User: The target is a histidine triad domain protein from Amygdalobacter.
Target sequence: MQVDDCLFCKMARNEIAVDKVYENDELFVINDIHPKAEVHQLIIFKEHYVNFMDPAISTQAGLQGLQALVNALPVLVEKDNLAKRGFRLVQNNGENAGQSVMHIHFHFLSDPKYRDQL
The binder is a 65-residue minibinder.
Starting sequence: SEEDERKMVQWVLSLSRKYGYSEEDMFELLAYAYEQYMGPVPEEDREEVRAVLRRLLRRVIRGLQ

Predicted complex (target, then binder):
């Protein structure tokens, strides 16, 4: 379900055109405007779920989005040649955990400095 | 900071040159950019921050035209 007031929903519907570095039927990817790593992209579901606590994410439609995420990761890794360096995939749930847009999205991050444990 | 403010504005303007946004759409993108640089805006500050960003956007558009 998409929401009229949501910026990411507007991007998904092409109501606000943005530069998408990857796109399929379930999701699209943009570069983060304020990158926190050498590679910092946002993987954004086209369907509106607030985050992983949204009850709709566990339905068949939500699971199709999660499958599309899993299928997209190798493509993103290849595009930036990250197989050896690796990457972090971060998804924040709630404002106090760092979520600023209430439409599910994943930070795809890679940086040579990522040797620190979480 | 003034440097972060400049980067946010330049990002919105560069996309608007490419895609041709309305002022309201530029404002939505600017508000999104603000939160990426400054973090989430608390509810009690939201109206004030949005008013500041609208004034900033209009001043920038006027100064570039």
């Amino acid at each position: 379900m998409q929401v009229d007031d949501c910026l990411f929903c507007k991007m998904a519907r092409n109501e606000i055109a943005v530069d998408k570095v990857y796109e399929n039927d379930e999701l699209f990817v943009i570069n983060d405007i304020h990158p926190k790593a050498e590679v910092h992209q946002l993987i954004i579901f086209k369907e509106h779920y607030v985050n992983f606590m949204d009850p709709a994410i566990s339905t068949q439609a939500g699971l199709q989005g999660l499958q599309a995420l899993v299928n997209a990761l190798p493509v993103l890794v290849e595009k930036d040649n990250l197989a050896k360096r690796g990457f972090r995939l971060v998804q924040n749930n709630g404002e106090n955990a760092g979520q600023s847009v209430m439409h599910i999205h994943f930070h795809f991050l890679s940086d040579p400095k990522y040797r620190d444990q979480l | 900071s003034e440097e972060d403010e400049r980067k946010m504005v330049q990002w919105v303007l560069s996309l608007s040159r490419k895609y041709g946004y309305s002022e309201e759409d530029m404002f939505e993108l600017l508000a999104y950019a603000y939160e990426q640089y400054m973090g989430p805006v608390p509810e009690e500050d939201r109206e004030e921050v949005r008013a500041v960003l609208r004034r900033l956007l209009r001043r920038v558009i006027r100064g570039l035209q």
The structures and binding outcomes discussed here are all computed predictions, not measurements. The first step makes two swaps in the binder: Glu2 to Arg in helix 1 and Asp25 to Thr in helix 2. How does the pair fare?

Model: It is favored by the calculation, so both swaps are carried forward and the result becomes the current lead. Residue 2 has no lasting contact with the target before or after. Residue 25 rests against target Ile16 in both versions. Threonine has no charge, which probably suits a greasy neighbor better than aspartate does, but the swaps come together, so their shares can't be separated.

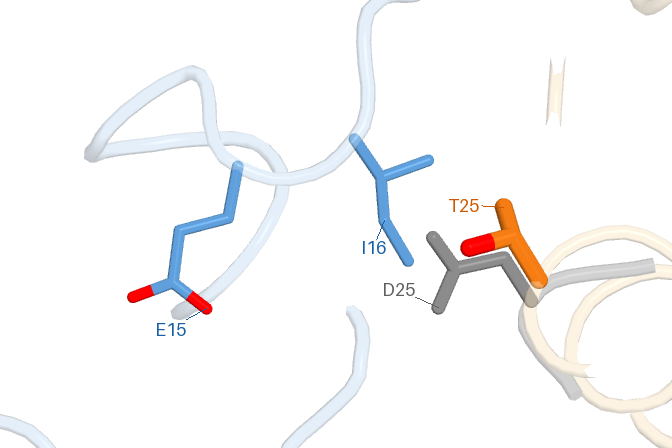
Close-up of Asp25 to Thr near target Glu15 and Ile16, with the old side chain in gray, the new one in orange and the target's residues in blue. Throughout, dashed lines are the polar contacts of just the one model drawn; a bond that most other predictions lack is treated as absent in the text.

User: Next, two helix 2 tyrosines change in the current lead: Tyr32 to His and Tyr37 to Phe. What happens?

Model: The modelled interface deteriorates badly, and the current lead stays. In the lead, Tyr32 lies against target Leu7, Phe8 and Val101. Tyr37 sits against target Ile33 and His34, and its side chain hydrogen-bonds to the backbone of Ile33. The model can't place the variant reliably, so its new contacts can't be read. One likely factor is that phenylalanine has no hydroxyl and can't replace tyrosine's hydrogen bond.

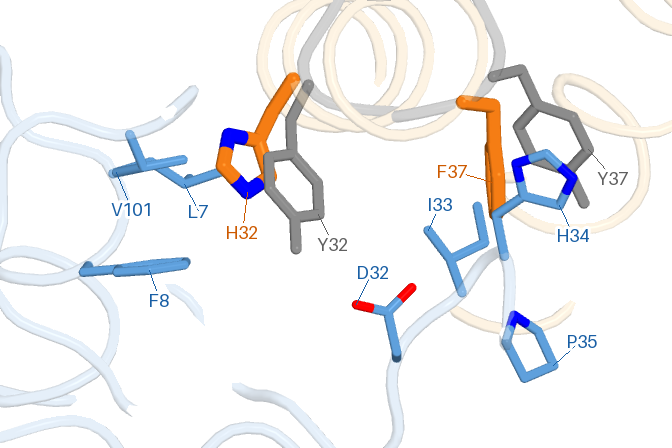
Close-up of Tyr32 to His and Tyr37 to Phe, laid onto the earlier design's pose, with target Leu7, Phe8, Asp32, Ile33, His34, Pro35 and Val101.

User: The following step puts histidine at two places: Leu15 to His in helix 1 and Glu28 to His in helix 2. Does the target accept them?

Model: Together they are expected to reduce affinity, plainly though not drastically, and neither is kept. Leu15 only grazes target Asp19, and His15 does little more, brushing Val18 and Asp19. The larger change is at 28, where glutamate forms a salt bridge with target Lys10 and histidine instead leans on target Leu7. Losing that negative charge opposite a lysine probably costs something.

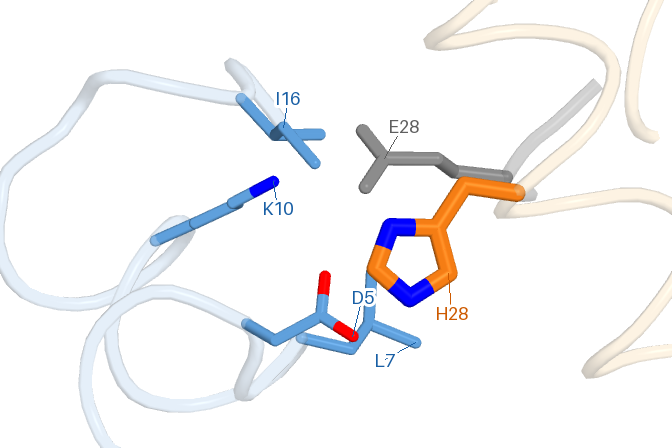
Close-up of Glu28 to His with target Asp5, Leu7, Lys10 and Ile16.

User: Now Leu15 to Pro in helix 1, along with Tyr21 to Gln in the loop that follows it. What does the calculation say?

Model: It strongly disfavors the pair, and the current lead is unchanged. Tyr21 touches target Ile16, and its side chain hydrogen-bonds to the backbone of Ala17. Gln21 keeps that bond but shifts its packing to Ala17. Pro15 makes only faint contact with target Ala17 and Val18. Elsewhere, binder Tyr19 loses Val18 and binder Leu29 loses Leu7. Proline fits poorly inside a helix, which may be why contacts slip at a distance.

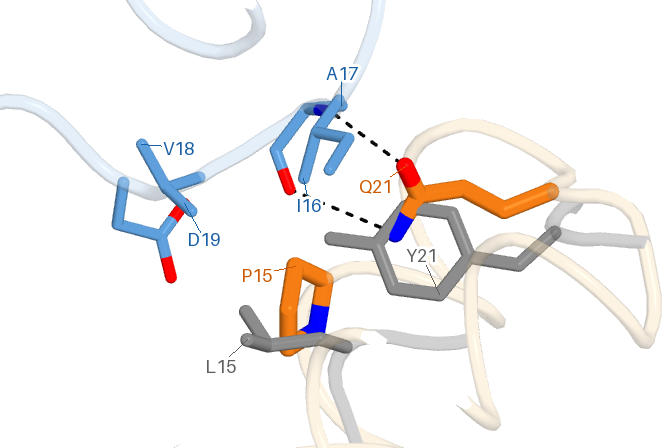
Close-up of Tyr21 to Gln and Leu15 to Pro with target Ile16, Ala17, Val18 and Asp19.

User: Back in helix 2, Leu29 to Glu is paired with Gln36 to Leu. How does that turn out?

Model: Much worse: the pair is strongly disfavored by the calculation, and both swaps are dropped. Leu29 normally nestles against target Leu7 and Ile16. Gln36 covers target Ile33, hydrogen-bonds to Ser100, and uses its own backbone to bond with His34. The variant has no dependable placement, so only the contacts at stake can be discussed. A charged glutamate is probably a poor match for the greasy pair around position 29.

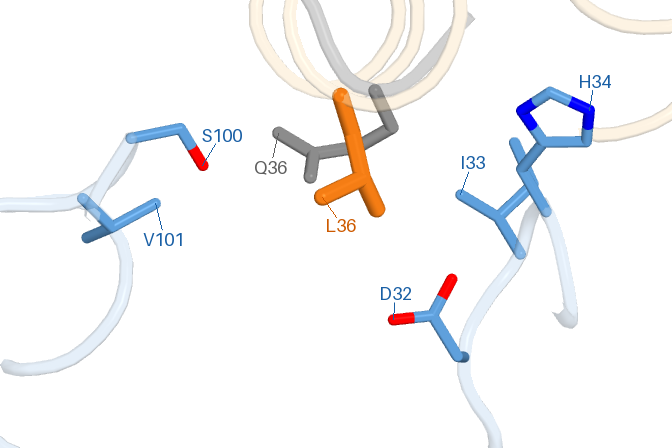
Close-up of Gln36 to Leu, laid onto the earlier design's pose, with target Asp32, Ile33, His34, Ser100 and Val101.

User: What if position 29 becomes aromatic instead? This step combines Leu29 to Tyr with Tyr32 to His.

Model: The calculation disfavors it heavily, and the current lead holds. Both positions face the greasy patch: Leu29 meets target Leu7 and Ile16, while Tyr32 meets Leu7, Phe8 and Val101. Again the model finds no trustworthy arrangement for the variant. Tyrosine is bulkier than leucine and may not fit the space at 29, but the histidine at 32 could equally be responsible.

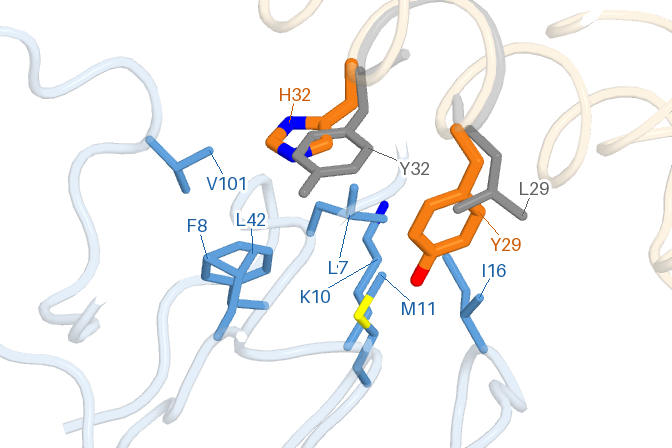
Close-up of Tyr32 to His and Leu29 to Tyr, laid onto the earlier design's pose, with target Leu7, Phe8, Lys10, Met11, Ile16, Leu42 and Val101.

User: The next pair is Gln36 to Glu and Tyr37 to Leu, neighbors in helix 2. Is it an improvement?

Model: No, affinity is expected to drop sharply, and neither swap is retained. Glu36 still covers target Ile33 and bonds to Ser100, but the backbone hydrogen bond to His34 disappears. Leu37 keeps its contact with His34 while losing both the packing on Ile33 and the bond to that residue's backbone. Glu36 also ends up close to target Asp32, and two negative charges side by side probably repel.

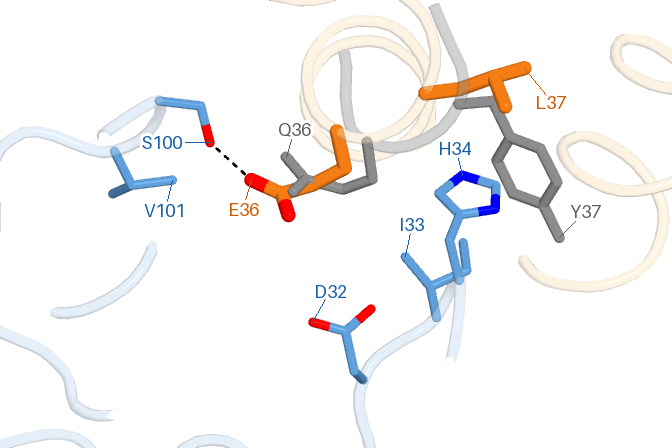
Close-up of Gln36 to Glu and Tyr37 to Leu with target Asp32, Ile33, His34, Ser100 and Val101.

User: Two trims come next: Tyr21 to Ser in the loop and Glu35 to Asp in helix 2. What do they do?

Model: Almost nothing overall: the calculation rates the variant level with the current lead, which therefore stays as it is. Ser21 loses tyrosine's contacts with target Ile16 and Ala17, and Asp35 loses a faint touch on Ser100. Binder Leu29 also lets go of Leu7. In return, binder Leu15 gains Val18, and binder Glu28 settles against Lys10 and Ile16. Those gains may offset the losses.

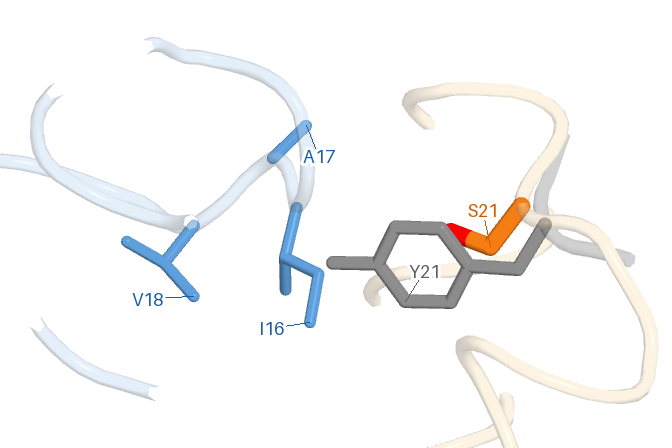
Close-up of Tyr21 to Ser with target Ile16, Ala17 and Val18.

User: Now charge is added at two places, with Ala33 to Lys in helix 2 and Pro40 to Asp in the loop after it. What is the result?

Model: The modelled interface deteriorates severely, and the current lead remains. Ala33 lightly touches target Ile33, and Pro40 sits against target Glu95. The variant's pose is too uncertain to show what replaces those contacts. Aspartate would bring a negative charge toward Glu95, a likely source of repulsion, though the lysine may contribute as well.

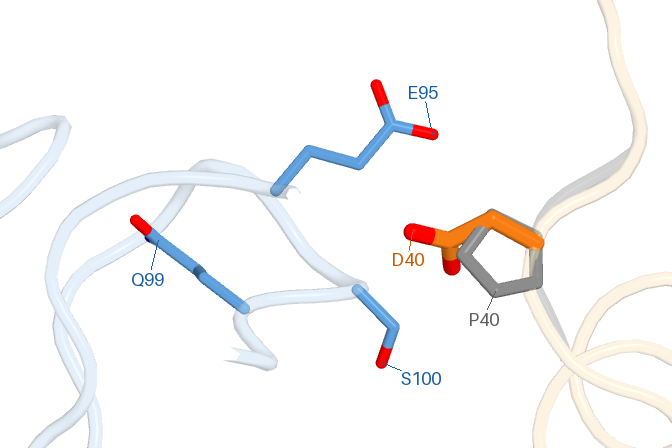
Close-up of Pro40 to Asp, laid onto the earlier design's pose, with target Glu95, Gln99 and Ser100.

User: The next step swaps Thr25 to Phe and Gln36 to Leu, both in helix 2. Do larger or greasier side chains help?

Model: Not here: the pair is expected to reduce affinity greatly, and it is set aside. Thr25 contacts target Ile16, while Gln36 reaches Ile33, His34 and Ser100. No reliable pose emerges for the variant. Leucine's side chain can't hydrogen-bond, so the link to Ser100 is probably lost. This is the second poor result with Leu36, each time beside a different partner, which is suggestive but not proof.

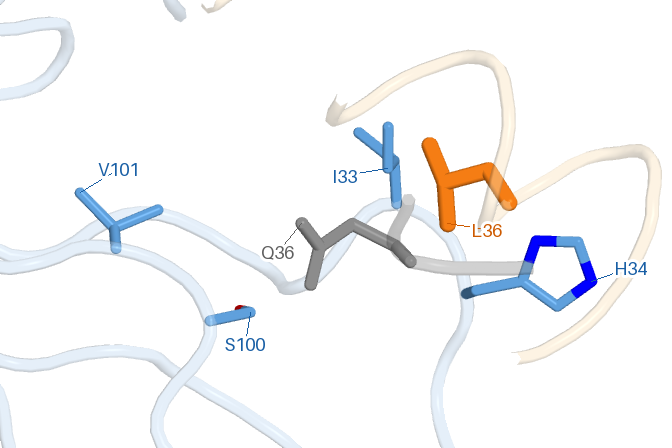
Close-up of Gln36 to Leu with target Ile33, His34, Ser100 and Val101.

User: Then Tyr21 to His in the loop goes with Ala33 to Leu in helix 2. How do they do?

Model: They are strongly disfavored by the calculation, and the current lead stands. Locally the contacts look healthy: His21 touches target Ile16 and Ala17 and keeps the side-chain bond to Ala17's backbone, and Leu33 presses more fully on Ile33. But binder Leu29 loses Leu7, and binder Gln36 loses its packing on Ile33. The bulkier Leu33 may be crowding its surroundings, though the contacts alone don't account for so large a drop.

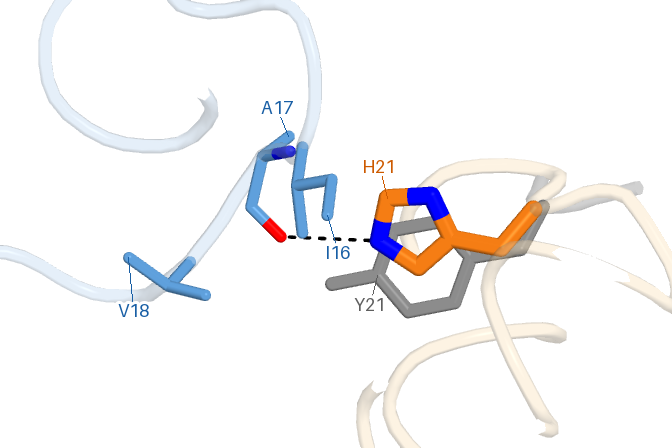
Close-up of Tyr21 to His with target Ile16, Ala17 and Val18.

User: Two positions away from the interface change next: Pro42 to Asp in a loop and Arg54 to Tyr in helix 3. Does that matter?

Model: It does: the calculation favors the pair, and both swaps are carried forward into a new current lead. Neither residue has a steady target contact before or after. The differences appear elsewhere, as binder Glu28 now rests on target Leu7 and Lys10, and binder Glu35 on Ser100. How such distant swaps bring this about is not clear from the contacts, nor is which one matters.

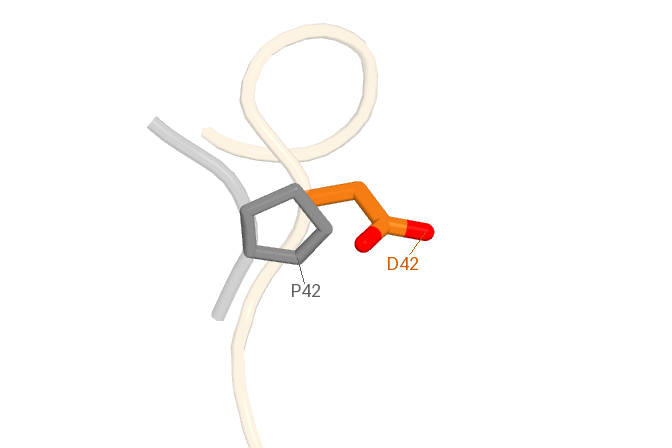
Close-up of Pro42 to Asp, with no target residue near enough to be drawn.

User: On this new lead, Tyr21 to Ile is combined with Glu28 to His. What follows?

Model: The modelled interface worsens dramatically, so the swaps are not kept. In the lead, Tyr21 sits against target Ile16 and its side chain bonds to the backbone of Ala17, while Glu28 has a salt bridge with Lys10 and packs on Leu7 and Lys10. The variant can't be positioned with confidence, so what remains of this is unknown. Isoleucine's side chain can't form tyrosine's hydrogen bond, and that may be part of the cost.

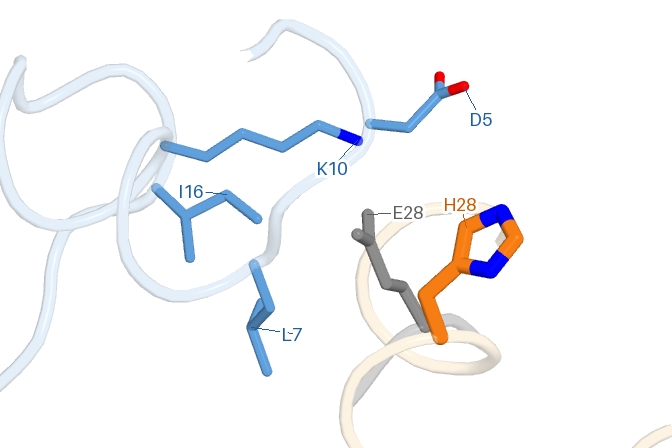
Close-up of Glu28 to His, laid onto the earlier design's pose, with target Asp5, Leu7, Lys10 and Ile16.

User: What about Leu15 to Glu in helix 1 with Leu29 to Gly in helix 2?

Model: A large loss of affinity is expected, and the current lead is untouched. Leu15 has only a glancing contact with target Asp19, whereas Leu29 fills in against Leu7 and Ile16. The model offers no firm pose for the variant. Glycine has no side chain to cover those two greasy residues, a plausible reason for the decline, though Glu15 is not ruled out.

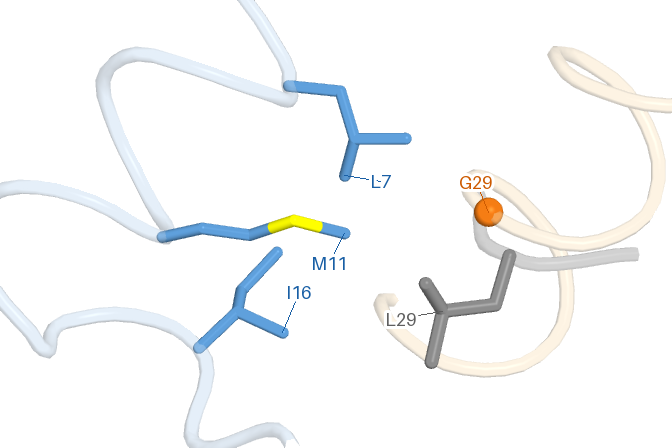
Close-up of Leu29 to Gly, laid onto the earlier design's pose, with target Leu7, Met11 and Ile16.

User: Tyr21 to His and Leu29 to Tyr have each appeared with other partners. How do they fare together?

Model: Very poorly, according to the calculation, and neither enters the current lead. The contacts at stake are Tyr21 with target Ile16 and Ala17, and Leu29 with target Leu7 and Ile16. The variant's placement is again unreliable. As before, tyrosine may simply be too large for position 29, but this pairing doesn't isolate it.

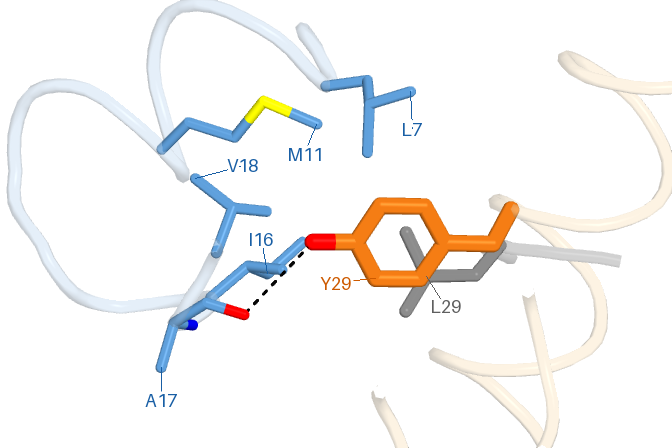
Close-up of Leu29 to Tyr with target Leu7, Met11, Ile16, Ala17 and Val18.

User: The next step is Glu28 to Ile and Gln36 to Lys, both in helix 2. Lys36 would be near target Asp32; does that pay off?

Model: Not overall: the pair is heavily disfavored, and the current lead survives. Lys36 does form a salt bridge with target Asp32, and it keeps the packing on Ile33 and the backbone bond to His34, but the bond to Ser100 goes. Ile28 merely skims Leu7. Binder Tyr32 gains Ile33, while Glu35 loses Ser100 and Pro40 loses Glu95. Uncharged isoleucine can't pair with Lys10, which probably offsets much of the gain at 36.

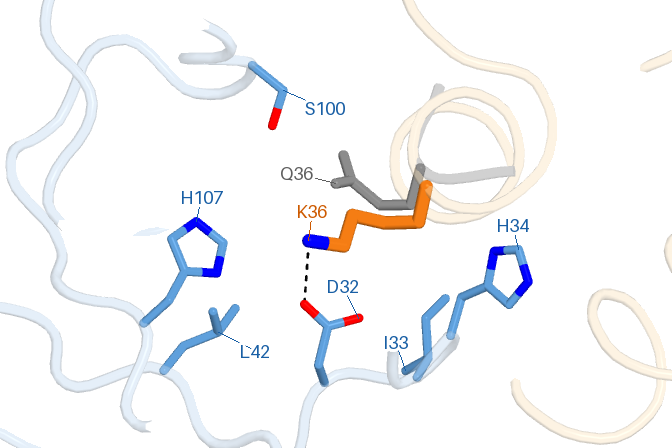
Close-up of Gln36 to Lys with target Asp32, Ile33, His34, Leu42, Ser100 and His107.

User: That was the last step. Which design finishes best, and what does this target want from a binder?

Model: The best is the current lead, carrying Glu2 to Arg, Asp25 to Thr, Pro42 to Asp and Arg54 to Tyr. The calculation favors it by a wide margin over the starting design.
Final sequence: SREDERKMVQWVLSLSRKYGYSEETMFELLAYAYEQYMGPVDEEDREEVRAVLYRLLRRVIRGLQ

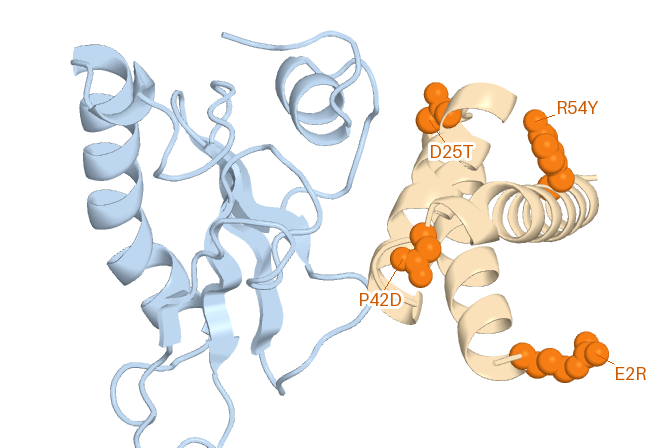
The whole final complex, with the target in pale blue, the binder in pale orange and the side chains that differ from the start as orange spheres.

The predictions favor a binder whose helix 2 carries most of the interface. Position 29 seems to want a mid-sized greasy side chain against target Leu7 and Ile16: glutamate, tyrosine and glycine all do badly there. Position 28 appears to want a negative charge for target Lys10, since steps with histidine or isoleucine there all lose out. Tyrosine looks best at 32, over Leu7, Phe8 and Val101, and at 37, where it packs and hydrogen-bonds. Position 36 favors neutral, polar glutamine; steps with leucine, glutamate or lysine all fare poorly.

Every one of these swaps was made with another, so each lesson is a pattern, not a proof. Position 21 is the least settled: tyrosine makes good contacts, yet serine, alongside Asp35, costs almost nothing. At 25, uncharged threonine appears to suit Ile16. In helix 1, Trp11, Lys18 and Tyr19 contact target Ile33, Asp19 and the stretch around Ala17 to Asp19, but no swap tests them.

The predictions advise against placing negative charge near target Asp32 or Glu95, proline within helix 1, or lysine or leucine in place of small Ala33. They also suggest that positions far from the target deserve attention, even when the contacts can't say why.